The binder covers a largely helical surface of a TonB C-terminal domain-containing protein from an unclassified Sphingomonas, where nonpolar side chains lie among arginines and aspartates, and extends onto a stretch rich in glycine and proline.

Target: MKPYFLAAVMTLLSQAAFAQTAVLPAVPLIPLKQWFHTDDYPPASMRGAEEGDVSVMLSIDPEGKVVGCHVTHGSGHPLLDRATCMLAVRRGRFTPAKDARRRPVASSYVVSDVKWRINGIGAPSGGPPLLEVGPSTMPVSLLGNPRG

Starting antibody Fv: VH: DVQLQESGPSLVKPSQTLSLTCSVTGDSVDLRSWSWIRKFPGNRLEYMGYVDFFGEADYNPSLKSRISITRDTSKNQYYLDLNSVTTEDTATYYCANTNGVYWGQGTLVTVSA VL: DIVLTQSPATLSVTPGNSVSLSCRASQSVRAFLHWYQQKSHESPRLLIKYASIRASGIPSRFRGRGRGTRFRLSINSVETEDFGMYFCQQAGRGNPTFGGGTKLEIK

Structure prediction before any mutation:
């Protein structure tokens, strides 16, 4: 009699039963532009004239909460990269991804090219200084198995 | 609807540590950078330093040896500690967010024997 | 540290007239220059950020211009509520610094 063989089979079936494929992507409840304000520019980055683009991958739980953030493409400036993730975790809210039976499932969500720009600063023409923070394009929800 | 309120002693003796608290309502203290600024008699303003939304601080170099700015996210507060005060530290102390949009009302601290 | 020199130290004006306040930086601060108003017994109030952008709720009679080392704040048709101290602040190099202020008073 091999009770751990039955347990191993039930473990594989449990993983297969919980390996849910999302067919409806996670959708932000709060527009991405509202996650990032010009007033969020880190003071040290402002003084250093640091600029760049940051892309991140978010982990979203079945309740639509952002539970993780990973920088997939950094700006070359650690403060801008950290700020991008922190703001996404703090301000990101989602309708969760859903499987074929419309059950909520964990998912990933990519936020591409969050721009950190100090436009017009130092320009010879004296044009108005503009800060630009936020995504330039609509992110794509990633369908796949959660890590966990 | 962010509001800031300074609290702490109005009188401190020379050589002691001046400790002030800024209580923040209407936002989480870990979402912004927060500063301390003081105004001396004679209307001179001095930027003292800030704590950023990671909890890391940066200070006016003239104060660096005796200043500490910290925060407590569970209380939604941030703090100023200024060691070894003299009468020259007599000023009105303000807490503010670092971009200058939100300010406390200010608290006068007198350093006197 | 960047020294900001404000002039004049005192401006006396009759309400309804226009004034211009000057702030000069010892080195370029690009456009990282802000203007604050402080009335007696009040906290500083942000008027202009980044040399030329009015803060939220600031009347259009307040206008900022300049970049580099020379900056001006204009108040068109001064109102009785505008009297008080005006400070420039730079945040473009090193430790932020303030100017010495201009007192705007009734003539």
């Amino acid at each position: 009699m091999k009770p751990y063989f039955l347990a191993a089979v039930m473990t594989l079936l449990s993983q297969a039963a919980f390996a849910q494929t999302a067919v409806l992507p996670a959708v932000p409840l709060i527009p991405l532009k509202q996650w990032f304000h010009t007033d969020d520019y880190p003071p040290a980055s402002m003084r250093g004239a640091e600029e760049g683009d940051v892309s991140v991958m978010l982990s979203i739980d079945p309740e639509g909460k952002v539970v993780g953030c990973h920088v997939t493409h950094g700006s070359g400036h650690p403060l801008l990269d950290r700020a991008t993730c922190m703001l996404a975790v703090r301000r990101g809210r989602f309708t969760p991804a859903k499987d074929a039976r419309r059950r909520p499932v964990a998912s990933s969500y990519v936020v591409s090219d969050v721009k950190w720009r100090i436009n017009g600063i130092g320009a010879p023409s004296g044009g108005p200084p503009l800060l630009e923070v936020g995504p330039s394009t609509m992110p794509v929800s990633l369908l796949g198995n959660p890590r966990g | 609807d962010v509001q800031l309120q300074e609290s702490g002693p109005s009188l401190v003796k020379p050589s002691q540590t001046l400790s002030l608290t800024c209580s923040v309502t209407g936002d989480s203290v870990d979402l912004r950078s927060w500063s301390w600024i003081r105004k001396f008699p004679g209307n001179r303003l001095e930027y003292m330093g800030y704590v950023d939304f990671f909890g890391e601080a940066d200070y006016n170099p003239s104060l660096k040896s005796r200043i500490s700015i910290t925060r407590d996210t569970s209380k939604n507060q941030y703090y100023l500690d200024l060691n070894s005060v003299t009468t020259e530290d007599t000023a009105t102390y303000y807490c503010a967010n670092t971009n200058g949009v939100y300010w406390g009302q200010g608290t006068l601290v007198t350093v006197s024997a | 540290d960047i020294v900001l020199t404000q002039s004049p130290a005192t401006l006396s004006v009759t309400p309804g007239n226009s004034v211009s306040l000057s702030c000069r930086a010892s080195q370029s601060v690009r456009a990282f220059l802000h203007w604050y108003q402080q009335k007696s017994h009040e906290s500083p109030r942000l008027l202009i950020k980044y040399a030329s952008i009015r803060a939220s709720g600031i009347p259009s009679r307040f206008r900022g211009r300049g970049r580099g080392t020379r900056f001006r704040l204009s108040i068109n048709s001064v109102e009785t509520e505008d009297f008080g101290m005006y400070f420039c602040q730079q945040a473009g190099r090193g430790n932020p610094t303030f100017g010495g202020g201009t007192k705007l008073e009734i003539k």

Nothing here was tested at the bench; all structures and binding effects are model predictions. H: and L: mark the binder's heavy and light chains, numbered sequentially rather than by an antibody scheme, and unprefixed residues are the target's. Each mutant is built from, and compared with, the best design so far, called the incumbent.

## Mutant 1

Q: After H:Thr98 to Tyr, does the binder attach better?

A: Yes, it is predicted to attach better. In CDR-H3, threonine touches Pro43; tyrosine keeps that contact and reaches Met46, probably covering more nonpolar surface. This becomes the incumbent.

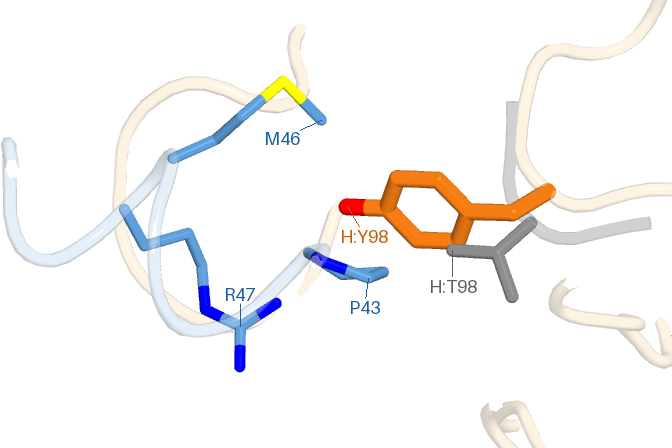
H:Thr98 to Tyr near Pro43, Met46 and Arg47, with the old side chain gray, the new one orange and target residues blue. Here and below, any dashes link polar atoms that lie close in one sampled model; some don't hold up in repeat predictions, and the text doesn't count them.

## Mutant 2

Q: Would you keep or drop H:Glu56 to Asp?

A: Either way; predicted binding hardly shifts. Both acids form a salt bridge from CDR-H2 to Arg82, so charge seems to matter more than length. The incumbent stays.

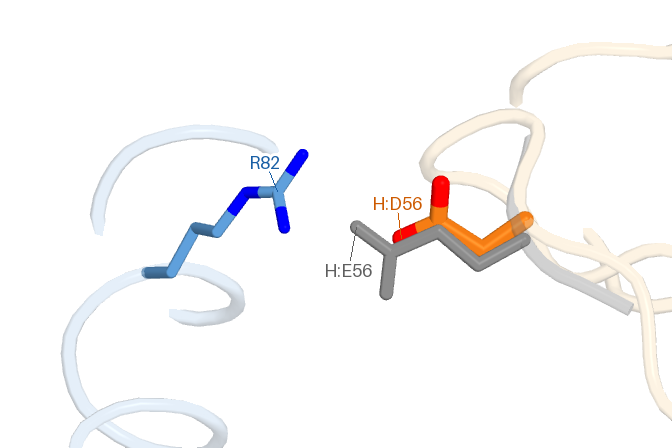
H:Glu56 to Asp beside Arg82.

## Mutant 3

Q: Do L:Phe32 to Leu and L:Ile53 to Gln compromise recognition?

A: No, predicted recognition improves. Leucine in CDR-L1 keeps Met46 but loses Ile118, while glutamine in CDR-L2 meets Pro128 as isoleucine did. Elsewhere, H:Ser33 leaves Pro43, and H:Phe53 gains Asp40 and a backbone hydrogen bond with Arg90. Neither edit can take sole credit, and both carry forward.

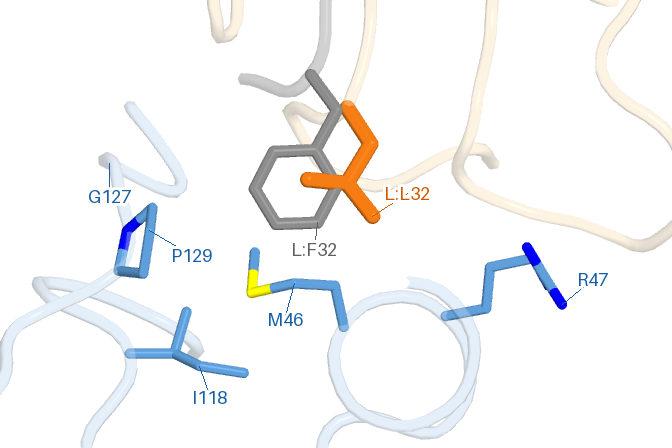
L:Phe32 to Leu near Met46, Arg47 and Ile118.

## Mutant 4

Q: Do H:Asp30 to Asn, H:Tyr50 to Trp and L:Ala31 to Gly make the binder stick better?

A: No, predicted binding is far worse. Asparagine preserves the Arg90 contacts, but glycine loses Gly126. Tryptophan lies against Pro43 and Arg47 without tyrosine's hydrogen bond to the latter, a plausible cost. The incumbent stays.

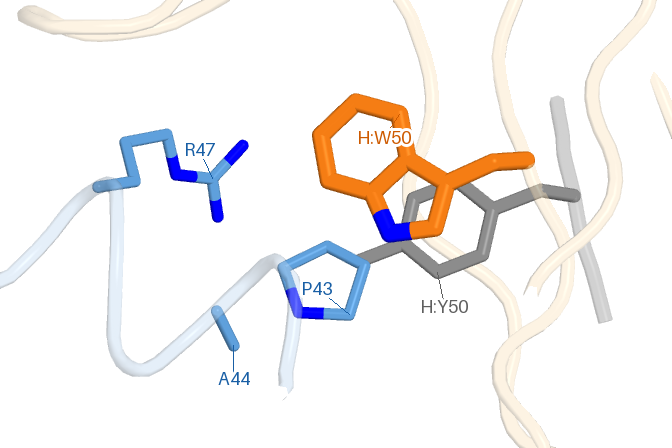
H:Tyr50 to Trp near Pro43, Ala44 and Arg47.

## Mutant 5

Q: With H:Asn99 to Ala and L:Ala31 to Thr, is attachment stronger?

A: No, it is predicted to be weaker. Alanine gives up asparagine's faint contact with Asp39, while threonine, replacing a simple contact with Gly126, hydrogen-bonds to its backbone. These small changes do not explain the decline, and both edits are discarded.

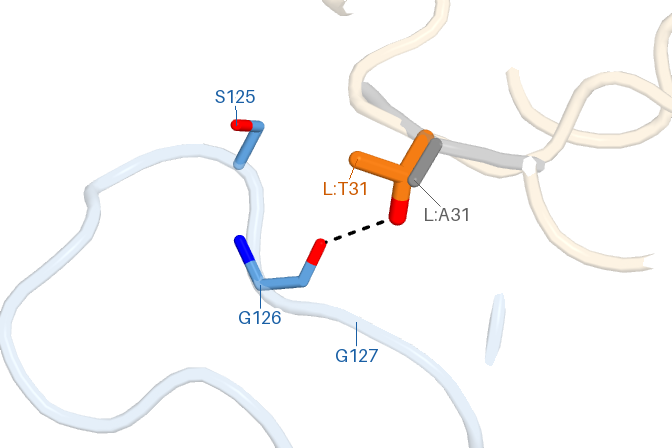
L:Ala31 to Thr near Ser125, Gly126 and Gly127.

## Mutant 6

Q: Keep or drop H:Phe54 to Ile, H:Tyr98 to Lys and L:Tyr50 to Phe?

A: Drop them; predicted binding suffers badly. The original rings meet Arg82, Ala83 and Met86 (H:Phe54), Pro43 (H:Tyr98), and Pro128 and Pro129 (L:Tyr50). The mutant cannot be placed reliably, so its contacts are unknown.

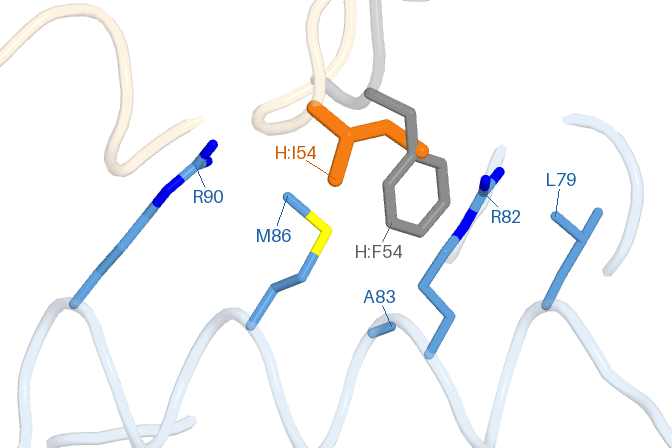
H:Phe54 to Ile near Arg82, Ala83 and Met86.

## Mutant 7

Q: Does L:Arg93 to Gly compromise recognition?

A: No, predicted recognition is essentially unaffected. Either residue in CDR-L3 only grazes Arg47, suggesting this side chain contributes little. H:Phe53 loses Asp40 without evident cost. The incumbent stays.

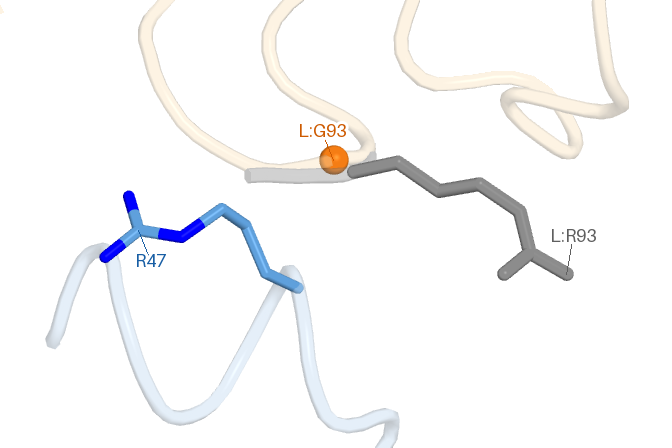
L:Arg93 to Gly beside Arg47.

## Mutant 8

Q: Does the binder stick better with H:Asp27 to Leu, H:Phe54 to Trp and H:Tyr98 to Lys?

A: No, predicted binding is much worse, and the edits are dropped. H:Asp27 has no stable contact to lose, but both rings sit at the interface. Again no dependable pose emerges. The lysine, shared with mutant 6, is a suspect, since it puts a charge where tyrosine covers Pro43.

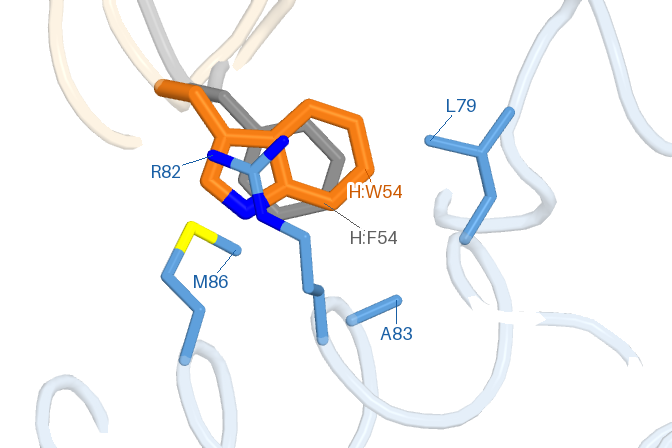
H:Phe54 to Trp, laid onto the earlier design's pose, near Leu79, Arg82, Ala83 and Met86.

## Mutant 9

Q: After H:Asp30 to Leu, H:Leu31 to Asn and H:Phe53 to Leu, does the binder attach better?

A: Yes, the model predicts better attachment. In CDR-H1, H:Leu30 retains the Arg90 contact and backbone hydrogen bond, while position 31 trades its Arg90 contact for a backbone hydrogen bond with Arg91. H:Leu53 loses Ala83 but keeps Asp40, Met86 and Arg90. The new bond may help, though no edit is isolated. All three enter the incumbent.

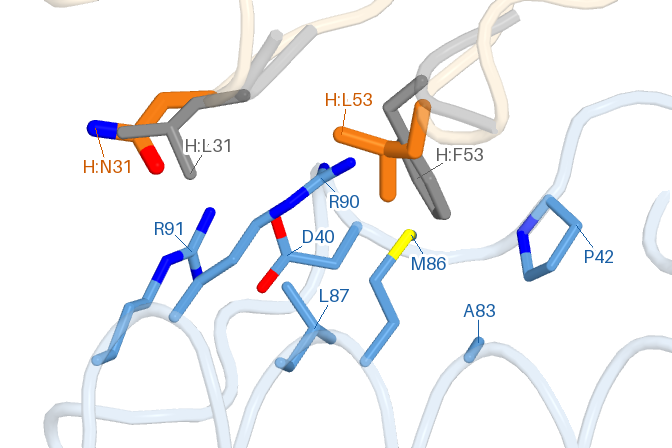
H:Phe53 to Leu and H:Leu31 to Asn near Asp40, Met86, Arg90 and Arg91.

## Mutant 10

Q: Would you keep H:Leu53 to Ile, H:Tyr98 to Gly and L:Ser28 to Thr?

A: Drop them; computed binding falls sharply. Isoleucine exchanges Asp40 and Met86 for Leu87, glycine abandons Pro43, and H:Asn99 loses its bond to the Asp39 backbone. L:Ser28 and its replacement make no lasting contact, so the heavy-chain edits are the likelier causes.

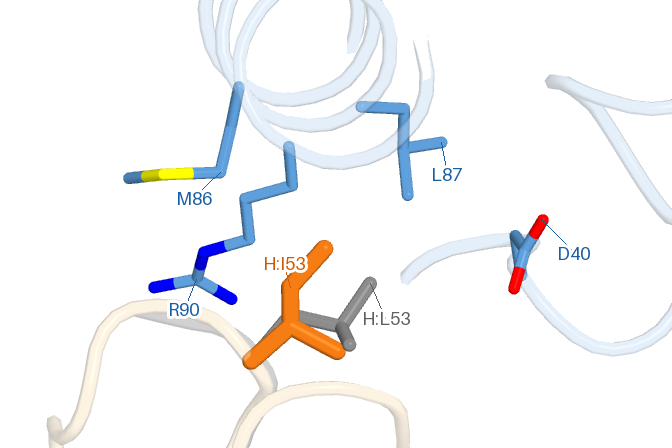
H:Leu53 to Ile near Asp40, Met86, Leu87 and Arg90.

## Mutant 11

Q: Does H:Phe54 to Leu compromise recognition?

A: No, predicted recognition is about the same. Leucine loses Ala83 but still meets Leu79, Arg82 and Met86, and the light chain picks up Ile121. An aromatic ring seems optional on this patch. The incumbent keeps phenylalanine.

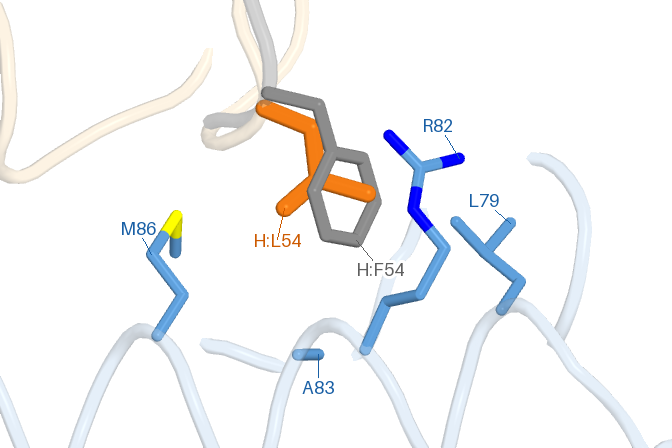
H:Phe54 to Leu near Leu79, Arg82, Ala83 and Met86.

## Mutant 12

Q: Do L:Leu32 to Asp, L:Tyr50 to Val and L:Gly92 to Asp improve binding?

A: No, they make predicted binding far worse and are discarded. L:Asp32 only brushes Met46, a nonpolar partner that probably suits leucine better. Valine keeps Pro128 but swaps Pro129 for Gly127, and position 92 still grazes Arg47. L:Arg30 also loses Met46 and Ala49.

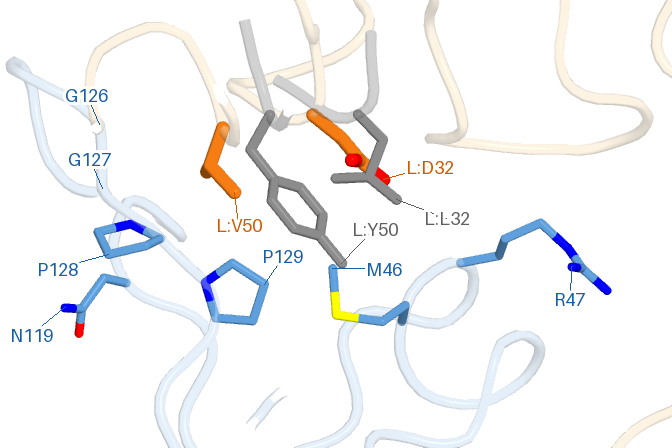
L:Tyr50 to Val and L:Leu32 to Asp near Met46, Pro128 and Pro129.

## Mutant 13

Q: With L:Arg30 to Tyr, L:Tyr50 to Ser and L:Gly92 to Ser, does the binder attach better?

A: No, it is predicted to attach far less well. L:Arg30's hydrogen bonds to the Met46 and Arg47 backbone vanish, along with its Ala49 contact and L:Tyr50's hold on both prolines. Position 92 stays peripheral. The binder shifts, perhaps for want of these anchors, and the incumbent stands.

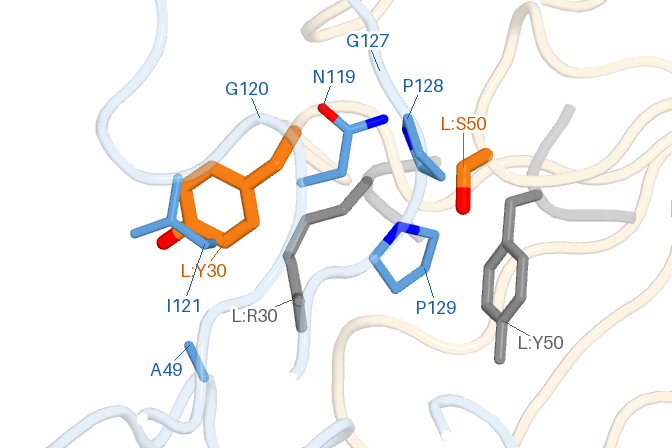
L:Arg30 to Tyr and L:Tyr50 to Ser near Ala49, Pro128 and Pro129.

## Mutant 14

Q: Keep or drop H:Asn31 to Ser, L:Arg30 to Lys and L:Tyr50 to Lys?

A: Drop them; predicted binding suffers greatly. Serine preserves the Arg91 bond. L:Lys30 keeps only the bond to Arg47, and L:Lys50 leaves the prolines for Met46 as the binder repositions. Lysine may lack the spread of arginine's hydrogen-bond donors and the flat face of tyrosine.

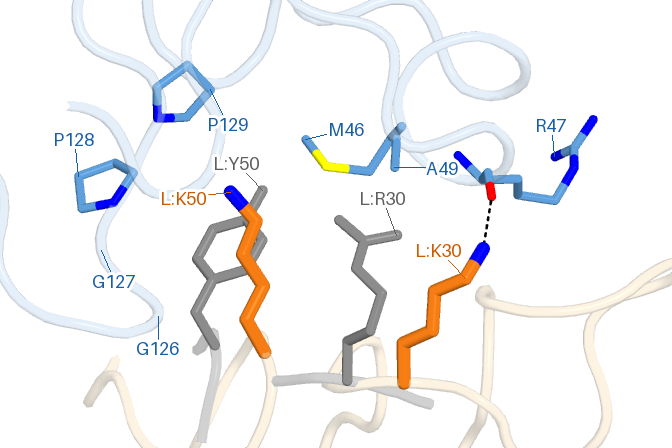
L:Tyr50 to Lys and L:Arg30 to Lys near Met46, Arg47, Pro128 and Pro129.

## Mutant 15

Q: Do H:Asn99 to Arg, L:Gly92 to Asp and L:Arg93 to Leu compromise recognition?

A: Yes, predicted recognition is compromised, so the incumbent stays. Arginine touches Asp39 but loses asparagine's hydrogen bonds and forms no salt bridge. L:Asp92 reaches Met46, and position 93 still skims Arg47. The bonds from H:Tyr50 to Arg47 and L:Arg30 to Met46 also disappear, which may add to the cost.

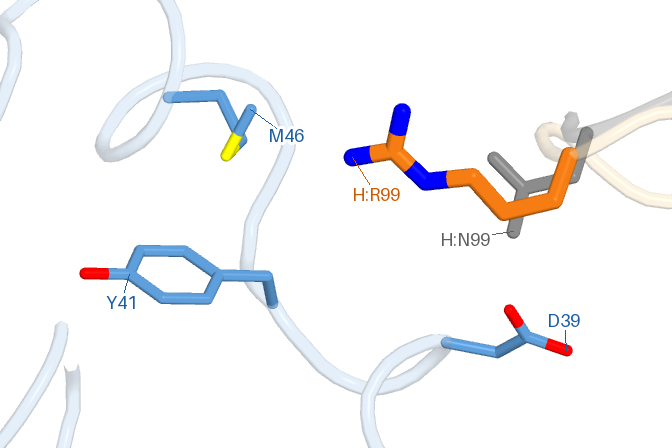
H:Asn99 to Arg near Asp39, Tyr41 and Met46.

## Mutant 16

Q: Do L:Tyr50 to Val and L:Gly92 to Tyr make the binder stick better?

A: No, predicted binding is far worse, and neither is kept. Valine leaves both prolines and just brushes Asn119, while the new tyrosine only skirts Arg47 and Ala49. The pose moves, and L:Arg30 loses Met46 and Ala49. Losing the ring over the prolines is a plausible cause.

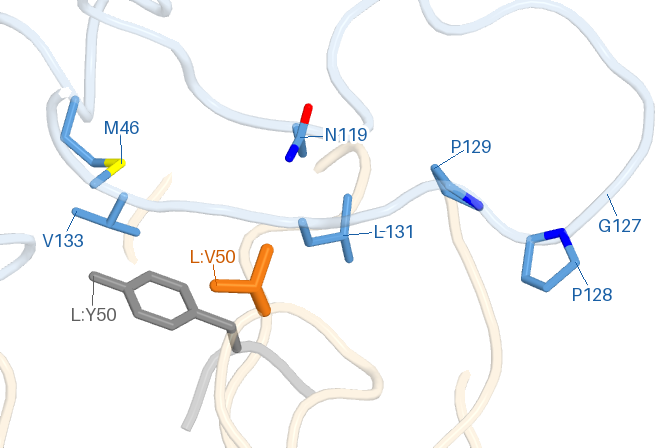
L:Tyr50 to Val near Asn119, Pro128 and Pro129.

## Mutant 17

Q: After H:Leu53 to Phe and L:Gly92 to Pro, does the binder attach better?

A: No, predicted attachment weakens, and the incumbent stays. The restored phenylalanine keeps Met86 and Arg90, gains Ala83 and Leu87, and loses Asp40. Proline, like glycine, hardly meets Arg47 but may constrain CDR-L3, and L:Arg30 loses Ala49. Either edit could be responsible.

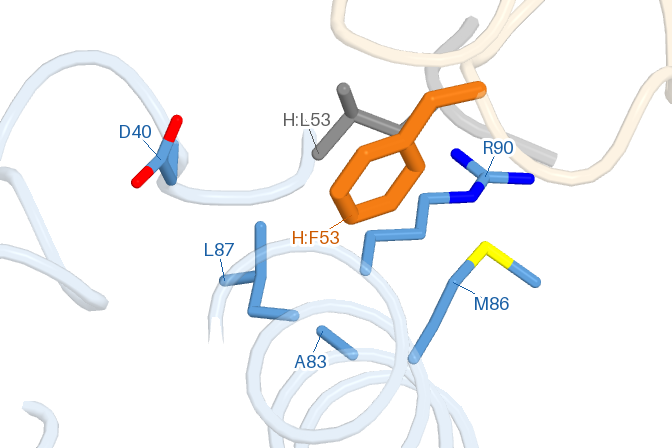
H:Leu53 to Phe near Asp40, Met86, Leu87 and Arg90.

## The resulting design

Mutant 9 is the best overall, with a confidently modelled interface and far better predicted binding than the start. It carries H:Asp30 to Leu, H:Leu31 to Asn, H:Phe53 to Leu, H:Thr98 to Tyr, L:Phe32 to Leu and L:Ile53 to Gln.

Final sequence: VH: DVQLQESGPSLVKPSQTLSLTCSVTGDSVLNRSWSWIRKFPGNRLEYMGYVDLFGEADYNPSLKSRISITRDTSKNQYYLDLNSVTTEDTATYYCANYNGVYWGQGTLVTVSA VL: DIVLTQSPATLSVTPGNSVSLSCRASQSVRALLHWYQQKSHESPRLLIKYASQRASGIPSRFRGRGRGTRFRLSINSVETEDFGMYFCQQAGRGNPTFGGGTKLEIK

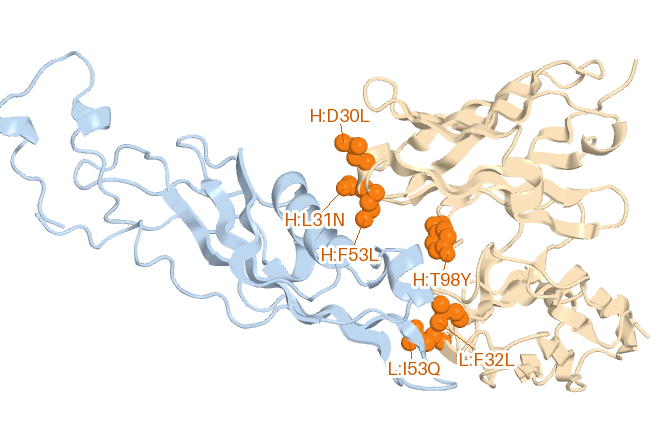
The final complex, with the target pale blue, the binder pale orange and side chains that differ from the start as orange spheres.

## What this target wants

The predictions favor nonpolar cover on the helices: tyrosine at H:98 over Pro43, the only gain traced to a single edit, leucine at L:32 against Met46, and leucine at H:53 with phenylalanine or leucine at H:54 around Met86. They also favor keeping L:Tyr50 over Pro128 and Pro129.

Around these, the favored design has acids at H:56 (either length) and H:58 (never varied) facing Arg82 and Arg47. Hydrogen bonds join H:Tyr50 to Arg47, H:Asn99 to Asp39, L:Arg30 to the Met46 and Arg47 backbone, and H:Leu30, H:Leu53 and H:Asn31 to Arg90 or Arg91 through backbone atoms.

The predictions disfavor lysine or glycine at H:98, aspartate at L:32, and every tested replacement of H:Tyr50, H:Asn99, L:Arg30, L:Ala31, L:Tyr50 or L:Gly92. All of these came with other edits, so their individual costs remain uncertain.